# Reshaping a three-helix minibinder for an actinobacterial response regulatory domain

The target is the response regulatory domain-containing protein from Actinomycetota.

Target sequence: MARDFTQSPVRVVIVDDHRLFVDALALLLGHDERLDVIGTASDGPTAIDLAVDGNAEVAVIDVRMPEVDGIETAKRLKKRSPETSVILVTGLDEPQIAVQAKEAGAVALLKKGALHDQLKEAIIAAASSRQLTKN

Starting binder, 78 residues: PSREERLARLNSLARDLIAFLRMVVGSDDFEGADLAVNKIKKHVEKKVADFLETEEGKRLYKEIRRLMRMYEEKRAAQ

Here is the predicted structure of the unmutated complex.
């Protein structure tokens, strides 16, 4: 039986070192009744604590962050909360990022320029059953 | 922080804002997009002088204005 996300919205954390960007994205996603943005963070350690403490189902994490980048943040989050699905977001077009994202256990890697049609669907798919996972 | 460091951080933020604005120009979710675009507009308006200090900043600011105009035109057509 399929989950009714309007009755049980997906708990989401958004992570990027640019506070204005995370705030803007949180406002956009927060108007979708299927999503519950439970918090935002501007660094990896804060993001991990937020996701664990809030029982986040999906963490949307920017790859490029100072000090602890998004790949390392994803690895640490998967260790602390294996049930939290990680979607990595990048402004970079480097082939090693896709390999690193997969090795970190991310369920998706999205380009920032292509988020329009992909981000909400990726969040819903990550919260749904396994038949929605893609290579 | 140095002037160069602050301007580099502004330009890095601007690239993320451009990615966001491109996303919302293609979206029909105006309620969420309106709030986010207004927040970006207010912030960018406070930083115009900083954007204009470098050639890269000028290009980024011009693209942000273009995308905001595209959004406003799309919004008005609804």
């Amino acid at each position: 039986m399929a989950r009714d996300f309007t009755q049980s919205p997906v708990r989401v954390v958004i992570v990027d070192d640019h506070r204005l960007f995370v705030d803007a994205l949180a406002l956009l996603l927060g108007h979708d009744e299927r999503l519950d943005v439970i918090g935002t963070a501007s660094d990896g350690p804060t993001a991990i604590d937020l996701a664990v403490d809030g029982n986040a189902e999906v963490a949307v994490i920017d790859v490029r962050m100072p000090e602890v980048d998004g790949i390392e943040t994803a690895k640490r989050l998967k260790k602390r909360s294996p049930e939290t699905s990680v979607i990595l977001v990048t402004g970079l077009d480097e082939p090693q990022i896709a390999v690193q994202a997969k090795e970190a256990g991310a369920v998706a890697l999205l380009k920032k320029g292509a988020l329009h049609d992909q981000l909400k669907e990726a969040i819903i798919a990550a919260a749904s059953s396994r038949q929605l996972t893609k290579n | 922080p140095s002037r160069e460091e602050r301007l580099a951080r502004l330009n890095s933020l601007a690239r993320d804002l451009i990615a966001f604005l491109r996303m919302v120009v293609g979206s029909d979710d105006f309620e969420g997009a309106d709030l986010a675009v207004n927040k970006i507009k207010k912030h960018v308006e406070k930083k115009v002088a900083d954007f204009l200090e470098t050639e890269e900043g000028k290009r980024l600011y011009k693209e942000i204005r273009r995308l905001m105009r595209m959004y406003e035109e799309k919004r008005a057509a609804q």

Every structure and every outcome described here was computed, not measured in a laboratory.

## L17R/G32R

The first candidate carried two substitutions, L17R in the binder's first helix and G32R in its second. It ranked far lower than the starting design, which therefore stayed the working design. Leu17 had rested against the target's Leu20, while Gly32 made only slight contact with the target's Leu27, Leu28 and His31. The model gave no reliable placement for the variant, so its new contacts cannot be read. A likely problem is the charge that L17R brings to a greasy contact, but the two substitutions were not tested apart.

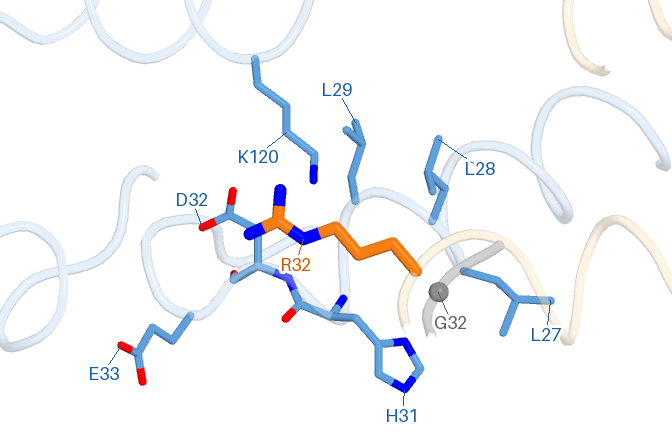
Close-up of G32R laid onto the earlier design's pose, with the old side chain gray, the new one orange and target residues including Leu27, Leu28, His31 and Lys120 blue. Dashes in these pictures mark polar contacts in a single prediction; the discussion ignores those that don't recur across predictions.

## S27T

Next came S27T, in the loop after the first helix. Predicted affinity was essentially unchanged, and the working design was kept. Ser27 had made only a faint contact with the target's His116, and Thr27 made no lasting one. Both side chains are small and carry a hydroxyl, so little was probably at stake here.

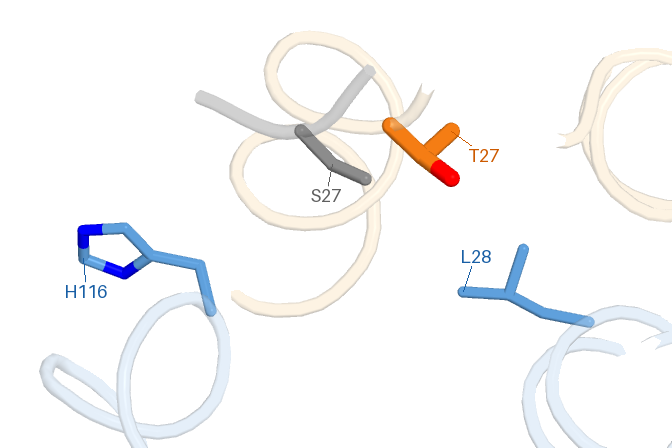
Close-up of S27T, with the target's Leu28 and His116.

## F20I/D29Q/R65K

This candidate combined F20I in the first helix, D29Q in the following loop and R65K in the third helix. It was predicted to bind more tightly than the starting design and became the working design. Ile20 kept all of Phe20's neighbors on the target: Phe21, Ala24, Leu25 and Leu28. Asp29 had formed a salt bridge with the target's Lys120, whereas Gln29 made only light contacts around Leu28, His31, Asp32 and Lys120. Residue 65 touched nothing on the target before or after.

Elsewhere, the binder's Ala36 gained a contact with the target's Leu28, and Ser12 lost a hydrogen bond to His18. The smaller Ile20 may have let the second helix settle closer, but the gain belongs to the three substitutions together.

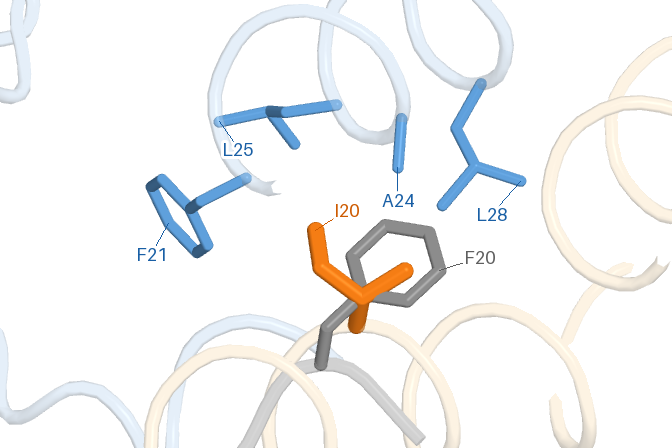
Close-up of F20I, with the target's Phe21, Ala24, Leu25 and Leu28.

## H43Y

H43Y changed a residue in the second helix that lies against the target's Leu20. The candidate was superior by the score, and Tyr43 was carried forward. Both the old and new side chains contacted Leu20, so the contact list alone does not separate them. Tyrosine's larger aromatic ring probably offers this leucine more nonpolar surface than histidine's does.

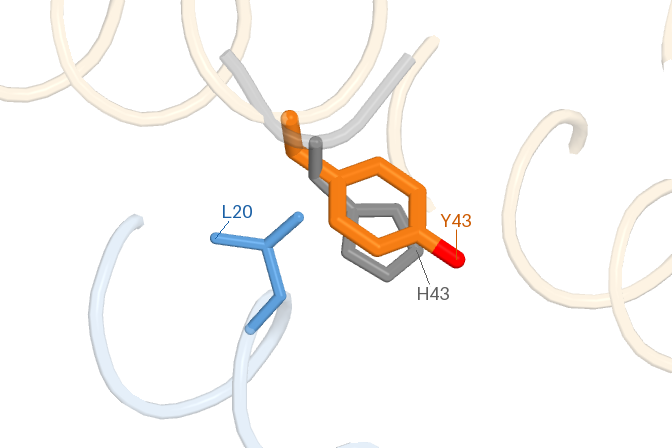
Close-up of H43Y, with the target's Leu20.

## E31R/L35H

Two second-helix substitutions were tried together: E31R, facing the target's His31, and L35H, facing its Leu27. Predicted affinity fell sharply, and the working design did not change. Both new side chains still reached the same target residues as the old ones. Around them, though, the binder's Met23 lost its contact with Leu28 and Lys39 lost its contact with Asp23, while Phe30 gained contacts with Leu28 and Lys120.

One plausible cost is putting a polar histidine where a leucine had met a leucine. The pair cannot show how much each substitution contributed.

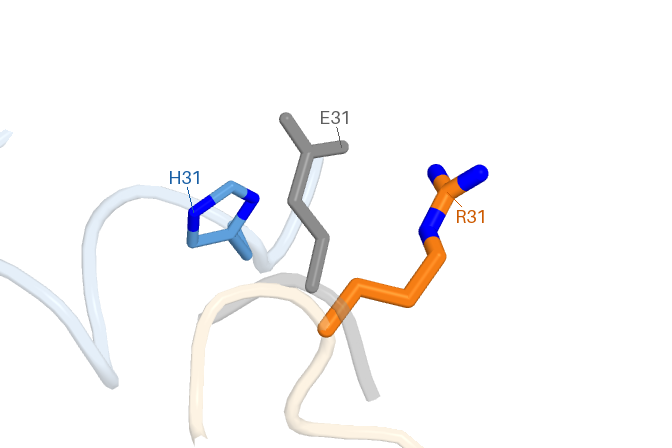
Close-up of E31R, with the target's His31.

## L17M

L17M returned to the first-helix position beside the target's Leu20, this time alone. The candidate was far inferior by the score, so Leu17 stayed. Met17 still contacted Leu20, and both side chains are nonpolar and similar in size. The contacts do not explain so large a drop; they show only that the prediction is very sensitive at this position.

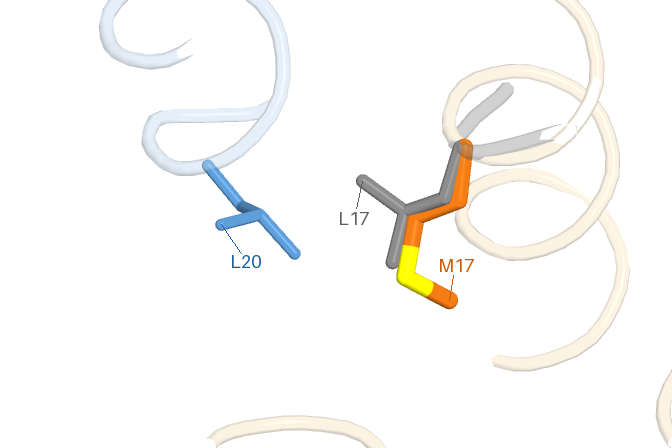
Close-up of L17M, with the target's Leu20.

## R22N

R22N shortened a first-helix side chain that lay against the target's His116, and removed its positive charge. The candidate ranked about level with the working design, which was retained. Asn22 kept the contact with His116. At this stage the arginine's extra length and charge appeared to add little.

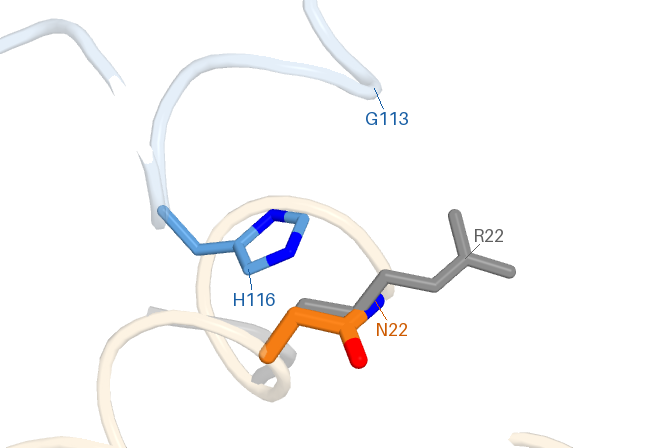
Close-up of R22N, with the target's Gly113 and His116.

## I20Y/M23T/A33L

Three substitutions arrived together: I20Y and M23T in the first helix, and A33L in the second. The candidate was predicted to bind much more weakly, and the working design stood. Before the change, Ile20 sat among the target's Phe21, Ala24 and Leu25, Met23 touched Leu25, Leu28, Leu115 and His116, and Ala33 made only slight contact with Leu28.

No dependable placement came out for the variant, so its contacts offer no explanation. The shorter, more polar Thr23 would be expected to fill Met23's greasy surroundings poorly, but any of the three could have done the harm.

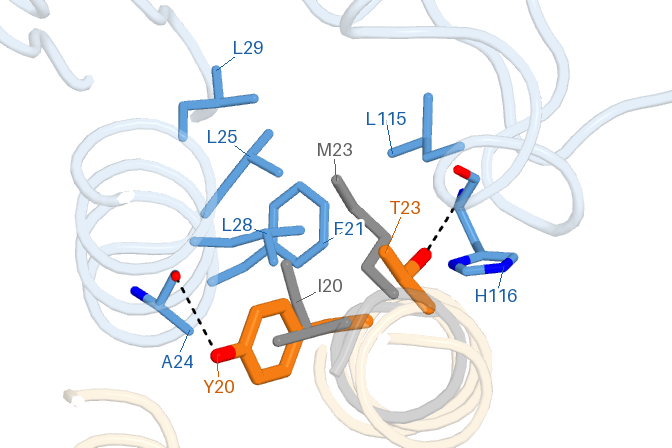
Close-up of I20Y and M23T, with target residues including Phe21, Ala24, Leu25, Leu28, Leu115 and His116.

## I40H

I40H replaced a second-helix isoleucine that contacted the target's Ala24. Predicted affinity dropped steeply, leaving Ile40 in place. The model could not settle on a pose for His40, so there are no new contacts to compare. The likeliest reason is polarity: histidine is a poorer match than isoleucine for a nonpolar neighbor.

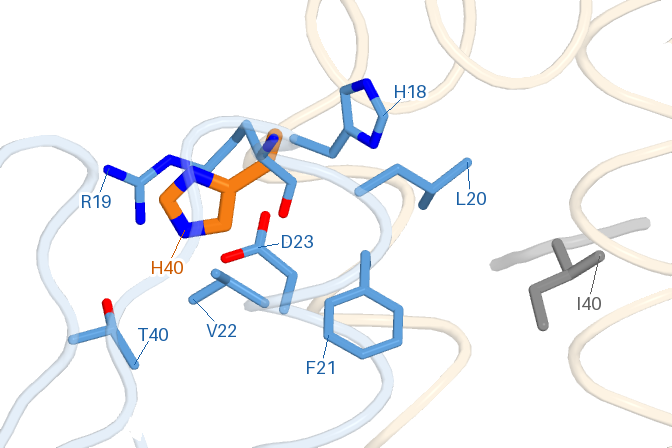
Close-up of I40H laid onto the earlier design's pose, with target residues including His18, Leu20, Phe21 and Asp23.

## M23E

M23E put a negative charge at a first-helix position surrounded by the target's Leu25, Leu28, Leu115 and His116. The candidate ranked far lower, and Met23 was kept. Glu23 held on to His116 and formed a hydrogen bond to that residue's backbone, but its contacts with all three leucines disappeared. Nearby, the binder's Ala19 lost Lys112, Ile20 lost Leu25 and Arg22 lost His116. A charged side chain is badly suited to a cluster of leucines, and one new hydrogen bond evidently did not make up for that in the prediction.

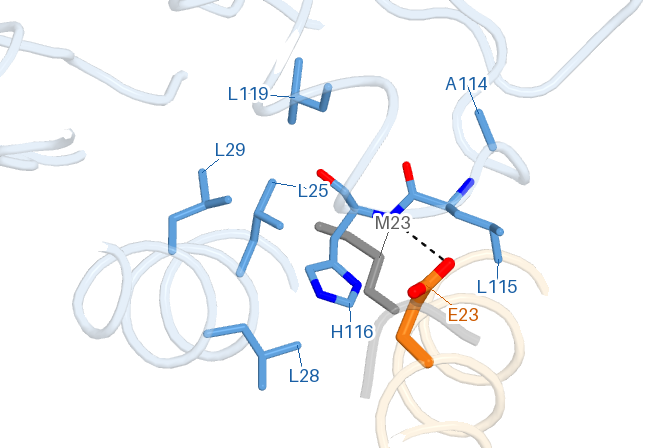
Close-up of M23E, with target residues including Leu25, Leu28, Leu115 and His116.

## M23L

M23L tested the same position with another nonpolar side chain. It was predicted to bind more weakly than the working design, though the loss was smaller than with glutamate, and Met23 remained. Leu23 kept Leu28, Leu115 and His116 but gave up Leu25. Methionine's longer side chain probably reaches more of this pocket.

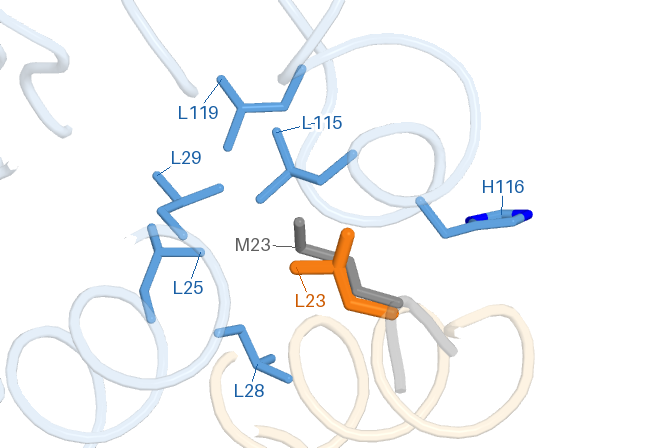
Close-up of M23L, with target residues including Leu25, Leu28, Leu115 and His116.

## K39Y

K39Y replaced a second-helix lysine that touched the target's Leu20, Asp23 and Leu27. The candidate was much inferior by the score, and Lys39 stayed. Tyr39 kept Leu20 and Asp23 and even gained a hydrogen bond to Asp23, but it lost Leu27. Lysine's positive charge probably suits the negative Asp23 better than a neutral tyrosine, even one that forms a hydrogen bond.

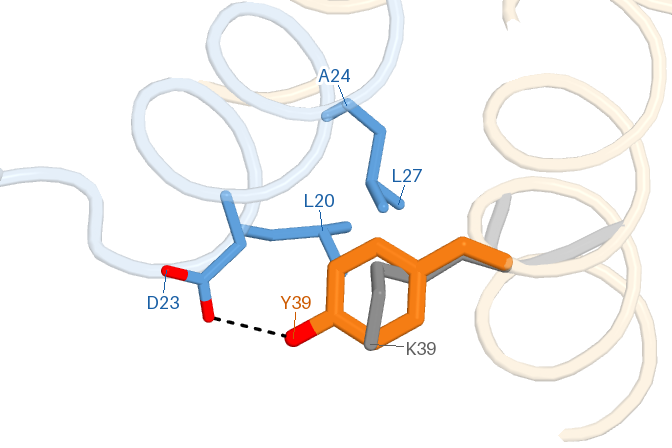
Close-up of K39Y, with the target's Leu20, Asp23, Ala24 and Leu27.

## G26K

G26K added a long, positively charged side chain near the end of the first helix, where glycine had made no lasting contact with the target. Predicted affinity increased, and Lys26 joined the working design. The new side chain lay against the target's His116 and formed a salt bridge with Asp117. That pairing of opposite charges, at a spot previously unused, is the probable source of the gain.

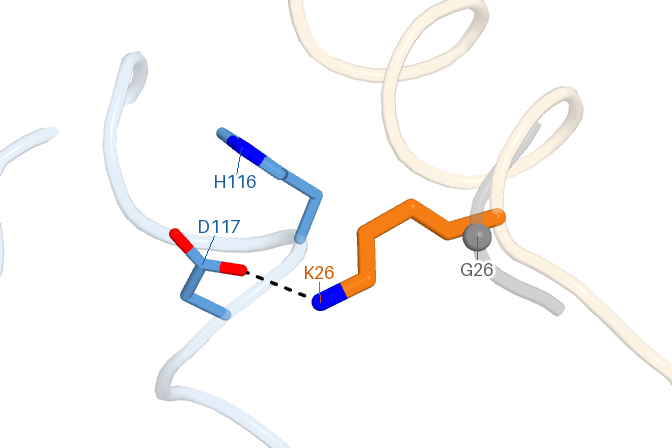
Close-up of G26K, with the target's His116 and Asp117.

## L13F/D16G/R22I

Three first-helix substitutions were combined: L13F, D16G and R22I. The candidate ranked far below the working design, which was left unchanged. Leu13 had contacted the target's His18, and Arg22 its His116. Asp16 had done more: it formed a salt bridge with the target's Lys112 and a hydrogen bond to His18, despite sitting close to the target's own negatively charged Asp16.

The variant had no trustworthy pose. Glycine has no side chain with which to replace those polar links, which may account for much of the loss, but the substitutions were not separated.

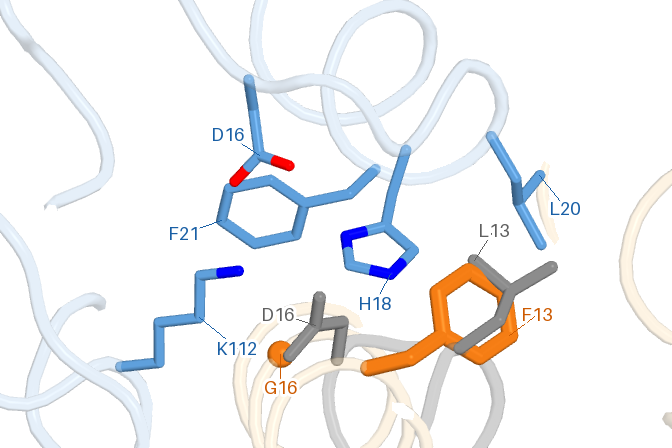
Close-up of D16G and L13F, with the target's Asp16, His18, Leu20, Phe21 and Lys112.

## R3E/L13G

This candidate paired R3E, near the start of the first helix, with L13G, further along it. It was predicted to bind more tightly, so both substitutions were carried forward. Residue 3 had no lasting target contact in either form. Gly13 touched His18 only lightly, where Leu13 had made a fuller contact.

The binder's Asp16 and Leu17 both gained contacts with His18, and Arg22 gained a hydrogen bond to the backbone of the target's Gly113. Removing Leu13's bulk may have let its neighbors move in around His18, though the share owed to R3E is unknown.

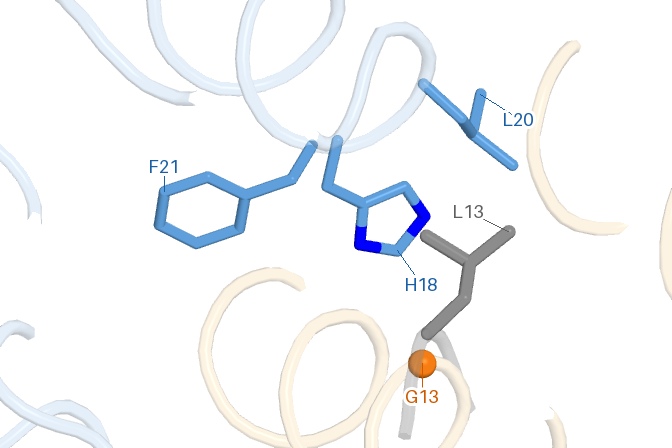
Close-up of L13G, with the target's His18, Leu20 and Phe21.

## G32Y

G32Y placed a large aromatic side chain at a second-helix position that had only brushed the target's Leu27, Leu28 and His31. The candidate ranked lower, and Gly32 was kept. Tyr32 made fuller contacts with Leu27 and His31. In exchange, three binder residues lost contacts: Glu31 with His31, Ala36 with Ala24, and Lys39 with Asp23. The added bulk probably disturbed the fit of the helix around it.

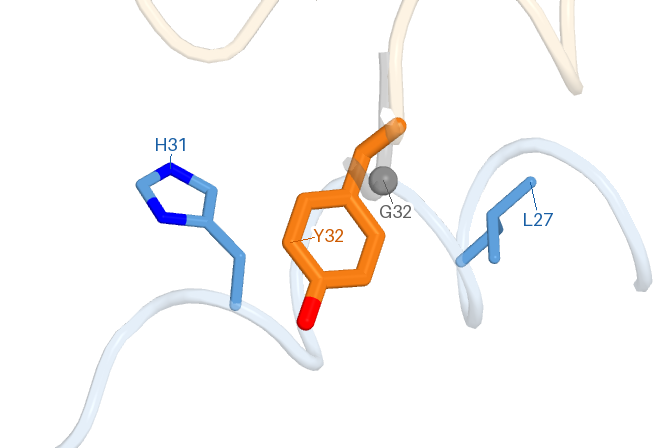
Close-up of G32Y, with the target's Leu27 and His31.

## L17W/A36S

The last candidate joined L17W in the first helix to A36S in the second. It was predicted to bind far more weakly, and the working design held. Leu17 had touched the target's His18 and Leu20, and Ala36 its Ala24 and Leu28. With no reliable pose for the variant, the contacts cannot explain the result. Tryptophan may simply be too bulky for the space leucine occupied, but A36S could also have contributed.

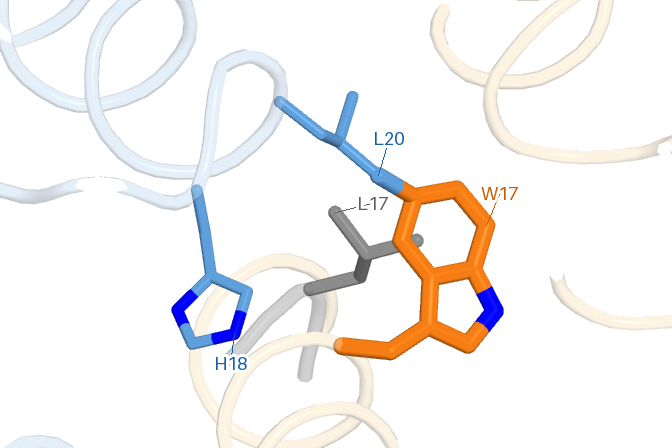
Close-up of L17W, with the target's His18 and Leu20.

## The final design

The best design overall was the one that emerged from R3E/L13G. It carries R3E, L13G, F20I, G26K, D29Q, H43Y and R65K, and it ranked far higher than the starting design.

Final binder: PSEEERLARLNSGARDLIAILRMVVKSDQFEGADLAVNKIKKYVEKKVADFLETEEGKRLYKEIKRLMRMYEEKRAAQ

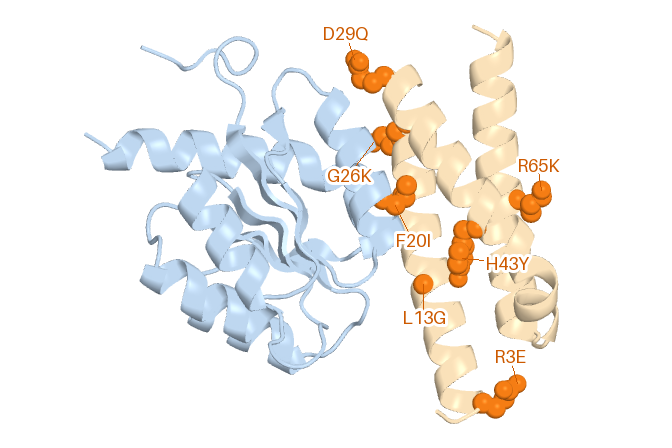
The whole final complex, with the target in pale blue, the binder in pale orange and the side chains that differ from the start as orange spheres.

## What this target wants from a binder

The predictions favor two helices that present nonpolar side chains to the target's Leu20, Phe21, Ala24, Leu25, Leu27 and Leu28, with charged residues placed around them.

In the first helix, position 17 favors leucine: methionine alone was much worse, and arginine and tryptophan each failed in combinations. Position 23 favors methionine, with leucine a weaker substitute and glutamate a poor one. Isoleucine serves well at position 20, although it arrived with other substitutions.

In the second helix, position 40 favors isoleucine over histidine, and position 43 favors tyrosine over histidine. Leu35 and Ala36 also make nonpolar contacts, but their replacements were tested only in pairs.

Charge pays where it has a partner. Lys26 meets the target's Asp117, Lys39 lies beside Asp23, and the binder's Asp16 bridges to Lys112. The first two are supported by single substitutions; the case for Asp16 rests on a combined one.

What to avoid is polarity or charge facing the leucines, and bulk at position 32, where tyrosine gained contacts of its own but cost others nearby. Position 13 may also do best when small, though glycine there was tested only alongside R3E. Position 27 tolerated a conservative change, and position 22 accepted asparagine before Arg22 gained its hydrogen bond to Gly113, so its tolerance in the final design is untested.